User: The target is a PDZ domain-containing protein from Rhabditida.

Target sequence: MGDKNGGAPTMDIEIPMEEGEPLGATPNDKLIITKVQGGTIAEGKLRIGDQIIKVNGQSISDQTSFFKALRYAPPLARLTIIRWVLT

Starting nanobody, numbered sequentially along the chain: QVQLQESGGGLEQPGGSLRLSCATSGVISDFLFVGWYRQAPGKQRELVATFILGEPPIYADFVEGRFTISRDNAKNTVYLQMNGLRPEDTAVYYCHALKDGSSSPGENQYWGQGTQVTVSS

Predicted complex (target, then binder):
Amino acid sequence: MGDKNGGAPTMDIEIPMEEGEPLGATPNDKLIITKVQGGTIAEGKLRIGDQIIKVNGQSISDQTSFFKALRYAPPLARLTIIRWVLT
Amino acid sequence: QVQLQESGGGLEQPGGSLRLSCATSGVISDFLFVGWYRQAPGKQRELVATFILGEPPIYADFVEGRFTISRDNAKNTVYLQMNGLRPEDTAVYYCHALKDGSSSPGENQYWGQGTQVTVSS
């Protein structure tokens, strides 16, 4: 799990997702999650503070590229994230 | 190395108020994250409220408008004003800071020792 290159380690979060289904997590312009809505497919998988860096292996760096990649992710969104807050 | 020291916890009745303070040795206006988590016995540590750089303050849903996070950048101090306290708010409250995302998550992440908040009827 994660990249060995000495930077921030990453993890993959797999979210089964139907076409058109909202993720339920809100990224900011740096792709840091600022809200996770209850009752959504993101609940229990993504946390406030997680930073998304890939969708299904595709590197992303802004909201436009993220939501575009997410649109083509069904039936499974594999998000590579940095989980900054370790509780 | 950032040091965080919480104070202001204590025993309160339901409906009461407490103000938590977190003194930091760093420049808090530059942190990616600075805020408050809590941990009740037998539970995972959970977000209460945090500043994320460039964002308005962020609150967990259970806060329901009862708590307000604030900061004094000149004093490098973060506060949590807790109103309308409930027994379920009983927990150790921890100050949390993360300076930036240039290193691994564990290297620039800091926690205080915690301050106990107890709300009993």
């Amino acid at each position: 799990m994660g990249d060995k290159n000495g930077g921030a380690p990453t993890m993959d979060i797999e979210i089964p997702m139907e076409e058109g289904e909202p993720l339920g997590a809100t990224p900011n312009d740096k792709l840091i999650i600022t809200k996770v809505q209850g009752g959504t497919i993101a609940e229990g998988k993504l946390r406030i503070g997680d930073q998304i860096i890939k969708v299904n292996g595709q590197s992303i760096s802004d909201q436009t590229s993220f939501f575009k990649a997410l649109r083509y992710a069904p039936p499974l969104a594999r998000l590579t994230i940095i989980r900054w807050v370790l509780t | 190395q950032v040091q965080l020291q919480e104070s202001g916890g204590g025993l309160e009745q339901p409906g009461g108020s407490l103000r938590l303070s977190c003194a930091t040795s760093g420049v808090i206006s530059d942190f990616l994250f600075v805020g408050w988590y809590r941990q009740a016995p037998g539970k995972q540590r959970e977000l209460v409220a945090t500043f994320i750089l460039g964002e308005p303050p962020i609150y967990a849903d259970f806060v329901e408008g009862r708590f307000t996070i604030s900061r004094d950048n000149a004093k490098n101090t973060v506060y949590l004003q807790m109103n309308g306290l409930r027994p379920e708010d009983t927990a150790v409250y921890y100050c949390h800071a993360l300076k930036d995302g240039s290193s691994s998550p564990g290297e620039n992440q800091y926690w205080g020792q915690g301050t106990q908040v107890t709300v009993s009827s």

Expert: Every structure and effect here is a computed prediction, and none rests on measured binding.

User: Tell me if Ser103Gly in the binder compromises binding.

Expert: It doesn't; it is predicted to strengthen it, and this mutant becomes the current lead. Serine and glycine at this CDR3 position both only graze the target's Ala8 and Trp84, so the contacts don't explain the gain.

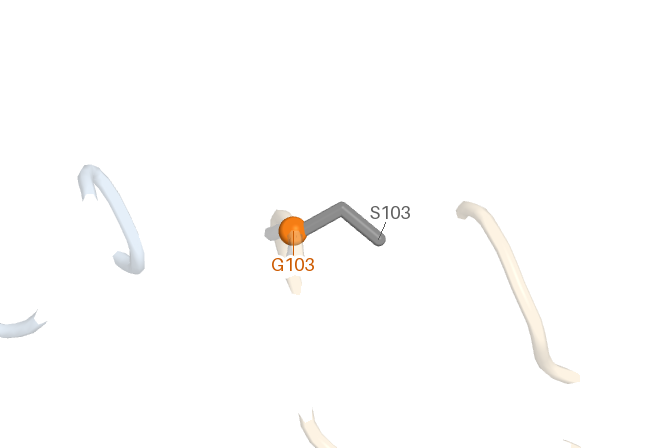
Ser103Gly, with no target residue close enough to draw; close-ups show old side chains in gray, new ones in orange and target residues in blue. Dashes in these pictures mark polar contacts in a single prediction; a bond that most other predictions lack is treated as absent in the text.

User: Would Gly103Phe + Pro105Val + Gln109Phe hurt the binder's grip on the target?

Expert: Yes, predicted binding is far weaker, with no reliable pose. In the current lead, CDR3's Pro105 rests against the target's Ala8, Pro9, Trp84 and Leu86, while the binder's Gln109 hydrogen-bonds to the backbone of Leu86. Losing proline's rigidity, losing that bond or adding bulk could each be responsible.

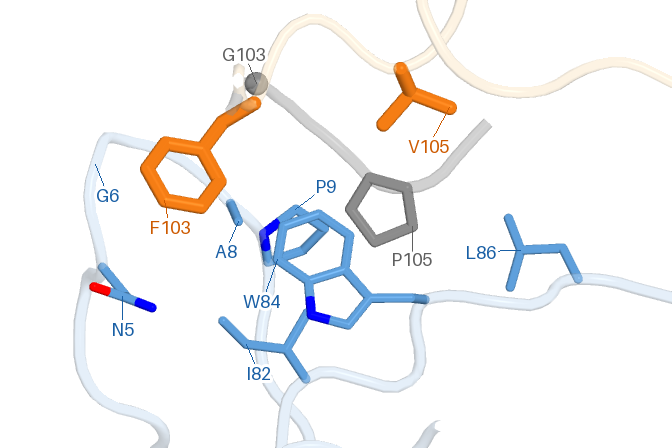
Pro105Val and Gly103Phe, with target residues including Ala8, Pro9, Trp84 and Leu86.

User: Does Ile58Ala strengthen how the binder holds onto the target?

Expert: Yes, it strengthens predicted binding and becomes the current lead. In CDR2, isoleucine touches the target's Thr34 and Ile48, whereas alanine keeps only Ile48. The binder's Ile52 now reaches Thr34, and its Asp61 meets the target's Gly38 with a hydrogen bond to the backbone. A smaller side chain may let this face settle closer, although the binder's Phe33 and Gln109 give up some packing.

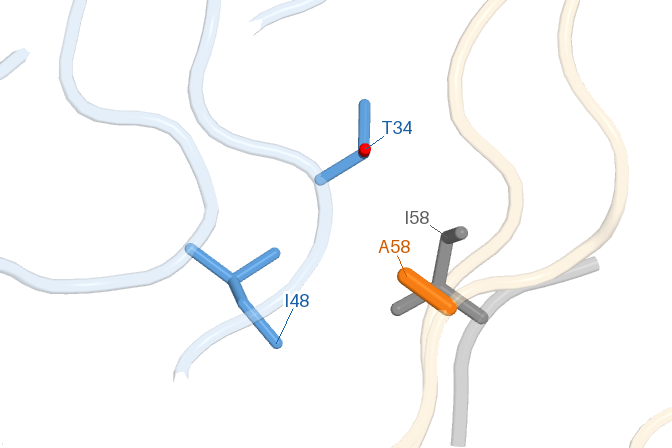
Ile58Ala beside the target's Thr34 and Ile48.

User: Tell me if Gln109Tyr compromises binding.

Expert: Yes, predicted binding is badly compromised, and no dependable pose emerges. Glutamine's amide hydrogen-bonds to the backbone of the target's Leu86, and a bulky ring probably cannot reproduce that geometry.

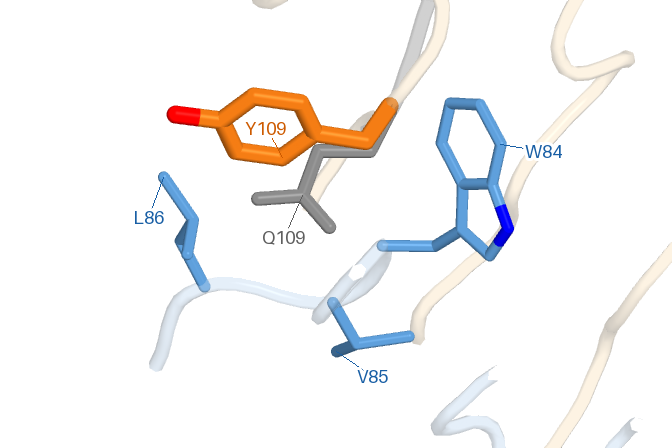
Gln109Tyr with the target's Trp84, Val85 and Leu86.

User: Would Gly106Glu hurt the binder's grip?

Expert: Yes, it is expected to weaken it greatly. This CDR3 glycine makes a backbone-to-backbone hydrogen bond with the target's Trp84. Glutamate lies against the target's Leu86 instead, and the binder's Ser104 and Pro105 lose contacts. The loop may need a shape that glycine adopts more easily.

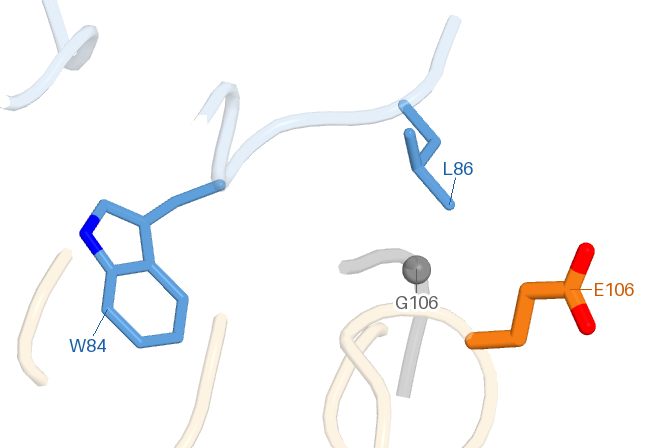
Gly106Glu beside the target's Trp84 and Leu86.

User: Does Leu32Ala + Leu53Lys + Gly103Ser strengthen the hold?

Expert: Yes, predicted binding improves, making this the current lead, with Ile58Ala retained and serine restored at 103. In CDR1, Leu32 only brushes the target's Ile32, while alanine sits against the target's Met1. CDR2's position 53 has no lasting contact either way, and 103 stays peripheral. The binder's Pro105 trades the target's Trp84 for Ile82, and its Gln109 regains packing on the target's Val85 and Leu86. No single edit can take the credit.

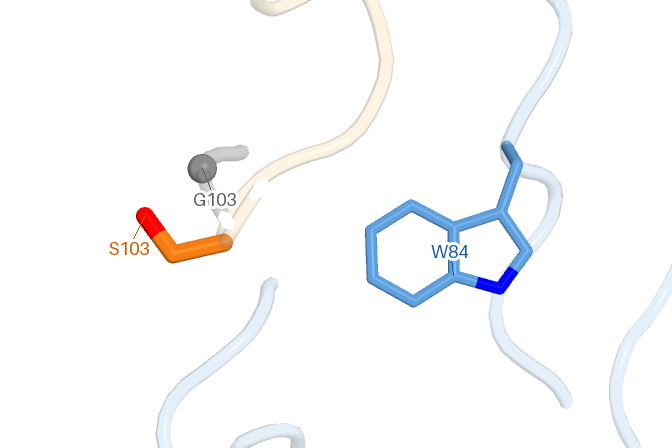
Gly103Ser near the target's Trp84.

User: Tell me if Pro105Ser compromises binding.

Expert: Yes, severely, in the prediction. Proline nestles among the target's Pro9, Ile82, Arg83 and Leu86, while serine keeps no stable contact. The binder's Gly106 also loses its hydrogen bond, suggesting that the proline ring both supplies nonpolar surface and braces the loop.

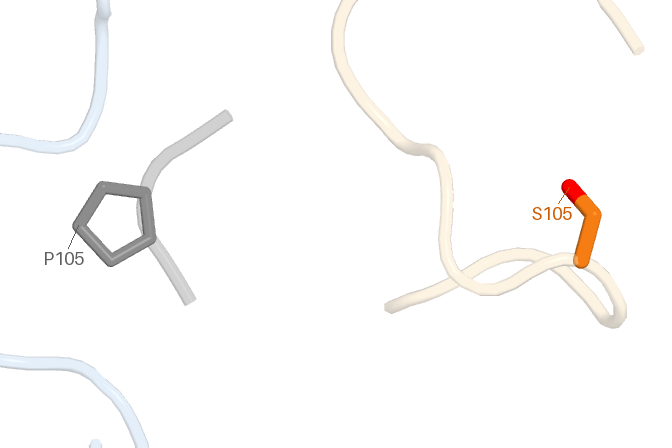
Pro105Ser, with no target residue close enough to draw.

User: Would Glu55Leu hurt the binder's grip?

Expert: Yes, modelled binding falls sharply, leaving no trustworthy pose. This CDR2 glutamate hydrogen-bonds to the target's Asn28 and lies against Thr34. Leucine removes a like charge near the target's Asp29, but its side chain cannot hydrogen-bond, which seems to matter more.

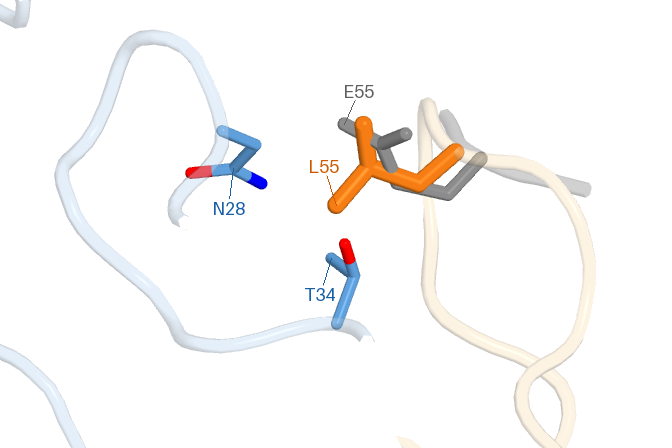
Glu55Leu with the target's Asn28 and Thr34.

User: Does Thr50Ser + Tyr59Phe + Ser102Asp strengthen the hold?

Expert: No, predicted binding gets much weaker, and the pose is uncertain. In the current lead, CDR2's Thr50 and Tyr59 only skim the target's Ile48, and CDR3's Ser102 skims its Met1 and Trp84. Such light contacts neither explain the loss nor single out an edit.

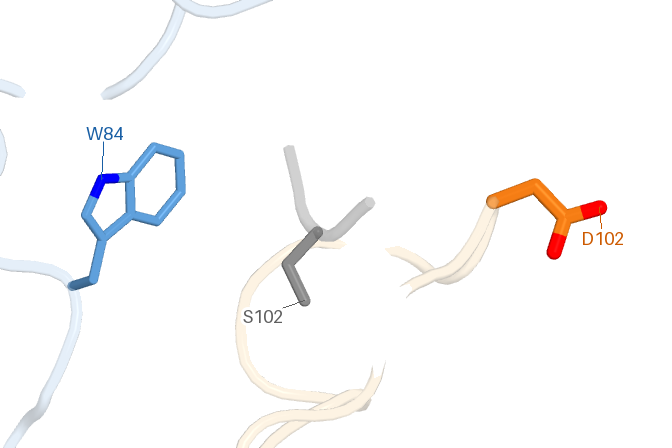
Ser102Asp near the target's Trp84.

User: Tell me if Phe33Trp compromises binding.

Expert: Yes, predicted binding suffers heavily, with no convincing pose. CDR1's Phe33 occupies a largely nonpolar site formed by the target's Met1, Ile32, Gly49, Trp84 and Val85. Tryptophan is also aromatic, but probably too large for it.

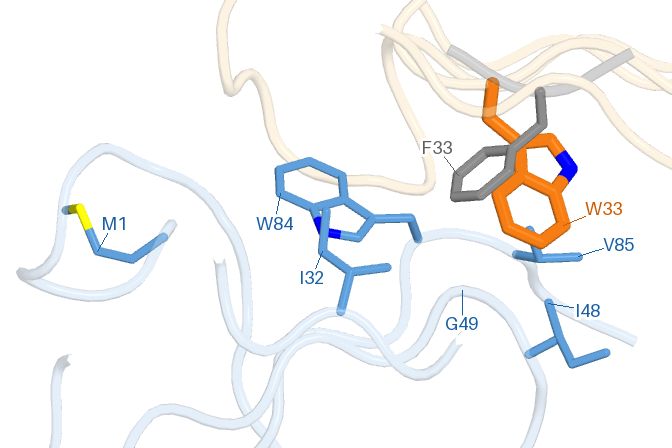
Phe33Trp among the target's Met1, Ile32, Ile48, Gly49, Trp84 and Val85.

User: Would Asp100Trp hurt the binder's grip?

Expert: Yes, it is predicted to weaken it. This CDR3 aspartate hardly reaches the target's Met1, while tryptophan presses against its Trp84. However, the binder's Pro105 loses the target's Ile82, and its Gly106 loses the backbone hydrogen bond. The new contact may come at the cost of the loop's fit.

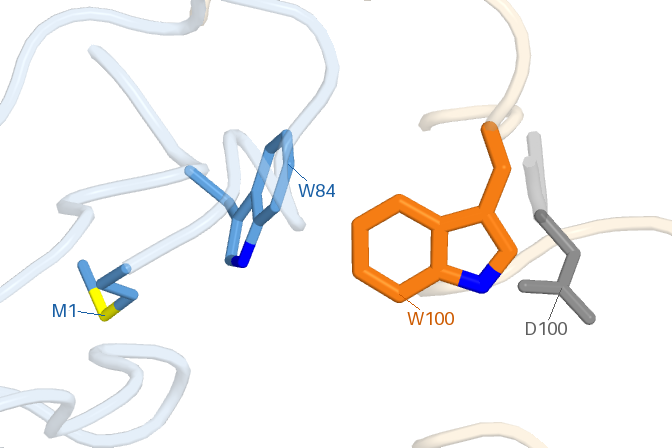
Asp100Trp beside the target's Met1 and Trp84.

User: Does Ile52Gln strengthen the hold?

Expert: No, computed binding gets far weaker, and no pose is credible. CDR2's Ile52 leans on the target's Thr34, a contact that probably suits a branched, nonpolar side chain better than a flexible amide.

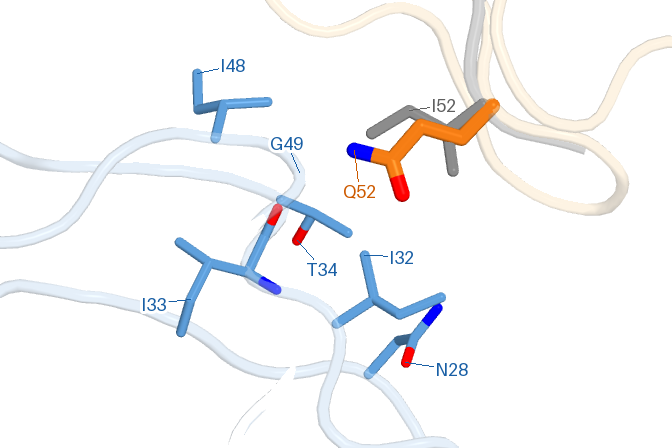
Ile52Gln with target residues including Asn28, Ile32, Thr34 and Ile48.

User: Tell me if Ala58Val compromises binding.

Expert: Yes, predicted binding weakens. Valine keeps the target's Ile48 and adds Thr34, as the original isoleucine does. Meanwhile the binder's Ile52 loses Thr34, its Asp61 no longer rests on the target's Gly38, and its Gly106 loses the hydrogen bond. Both branched residues at 58 appear to keep Ile52 from its place.

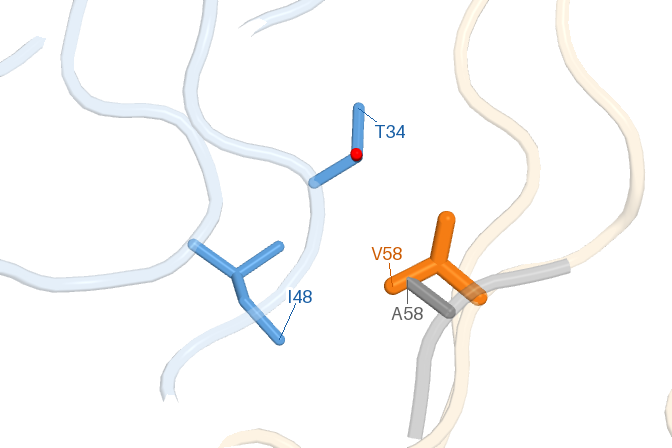
Ala58Val beside the target's Thr34 and Ile48.

User: Would Pro105Lys hurt the binder's grip?

Expert: Yes, the predicted loss is large. Like serine, lysine holds none of proline's contacts, and the Gly106 hydrogen bond goes again. The binder's Asp61 and Trp111 also lose packing on the target's Gly38 and Thr87, respectively. Neither a short nor a long polar side chain seems able to replace the ring.

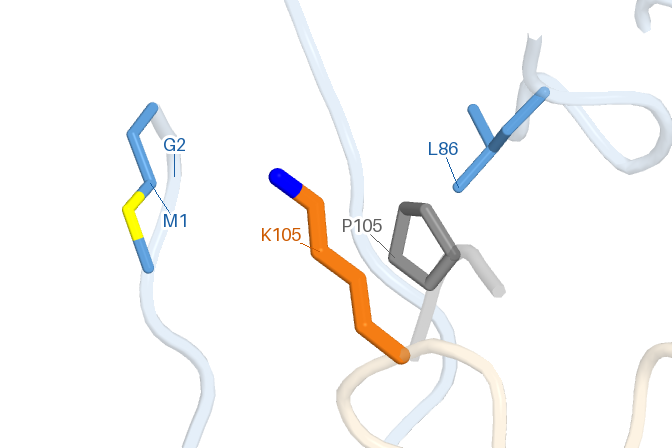
Pro105Lys with the target's Met1, Gly2 and Leu86.

User: Does Phe33Met strengthen the hold?

Expert: No, predicted binding is much weaker. Of phenylalanine's partners on the target, methionine keeps only Gly49. The binder shifts, and its Glu55 and Asp61 lose packing. Taken with the tryptophan mutant, this suggests the site needs phenylalanine's size and flat shape as well as its nonpolar character.

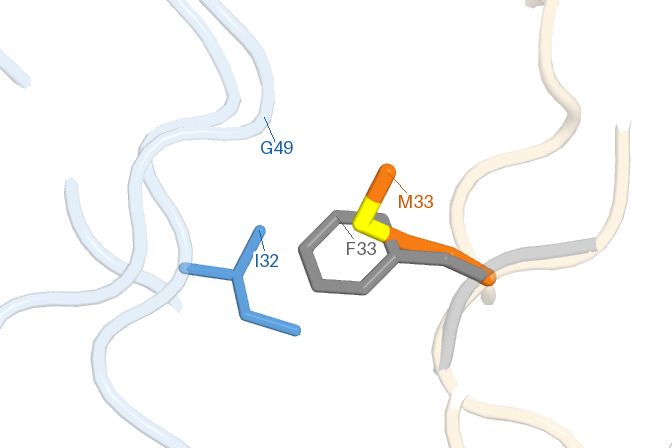
Phe33Met beside the target's Ile32 and Gly49.

User: Tell me if Ile52Val + His96Tyr + Leu98Tyr compromises binding.

Expert: Yes, predicted binding drops steeply, without a reliable pose. In the current lead, Ile52 meets the target's Thr34, while CDR3's His96 and Leu98 meet its Val85 and Trp84, respectively. The tyrosines may crowd that patch, or valine may fall short of Thr34; this mutant cannot separate the two.

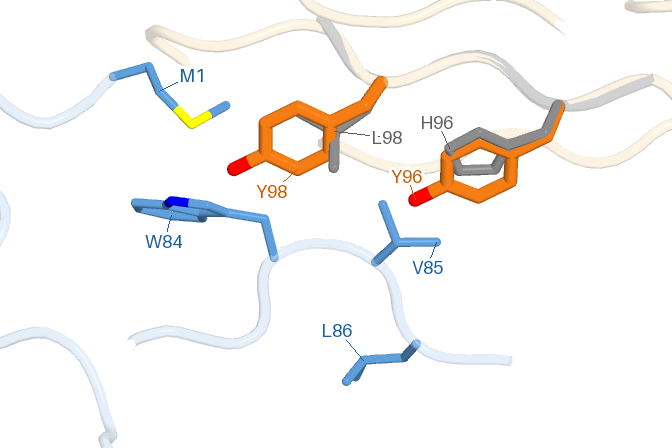
Leu98Tyr and His96Tyr with the target's Met1, Trp84, Val85 and Leu86.

User: Would Ser104Asn hurt the binder's grip?

Expert: No, predicted binding holds about steady, and the current lead stays. This CDR3 serine grazes the target's Pro9 and Trp84, while asparagine sits more firmly on Pro9. The binder's Pro105 gains Trp84, but its Leu98 and Gln109 lose some packing and its Gly106 loses the hydrogen bond. The changes may cancel, so that bond does not look indispensable.

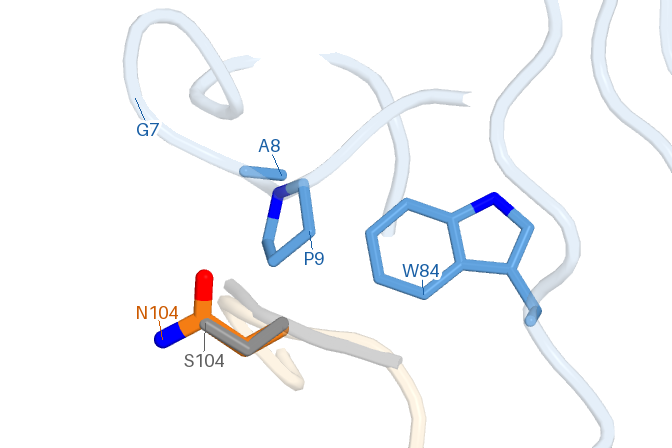
Ser104Asn near the target's Gly7, Ala8, Pro9 and Trp84.

User: Which design is best overall, and what does this target want from a binder?

Expert: The best carries Leu32Ala + Leu53Lys + Ile58Ala. It is predicted to bind far better than the starting nanobody, with a confidently modelled interface.

Its sequence is: QVQLQESGGGLEQPGGSLRLSCATSGVISDFAFVGWYRQAPGKQRELVATFIKGEPPAYADFVEGRFTISRDNAKNTVYLQMNGLRPEDTAVYYCHALKDGSSSPGENQYWGQGTQVTVSS

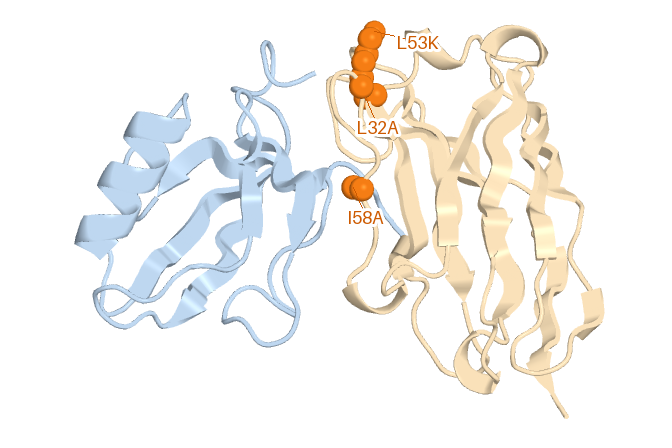
The final complex, with the target in pale blue, the binder in pale orange and side chains that differ from the start as orange spheres.

The predictions favor a binder that covers the target's stretch from Ile82 to Thr87. The binder's Phe33 supplies a ring of fitting size beside Trp84 and Val85, and its Pro105 supplies a rigid, nonpolar contact. Glycine is favored at binder position 106, and glutamine at 109, where it bonds to the target's backbone. The binder's Tyr37, His96, Leu98 and Trp111 also pack along this stretch, though none is tested alone.

Around the target's Asn28, Thr34 and Ile48, the predictions favor a hydrogen-bonding glutamate at binder position 55, nonpolar isoleucine at 52 and a small alanine at 58. Ala32 and Lys53 are supported only as part of a combined edit, while 103 accepts serine or glycine and 104 serine or asparagine.

The predictions argue against replacing the binder's Phe33 or Pro105, removing the hydrogen-bonding amide or carboxylate at 109 or 55, putting branched side chains at 58, and adding large aromatic residues to CDR3. A new contact is of little use here if it unseats its neighbors.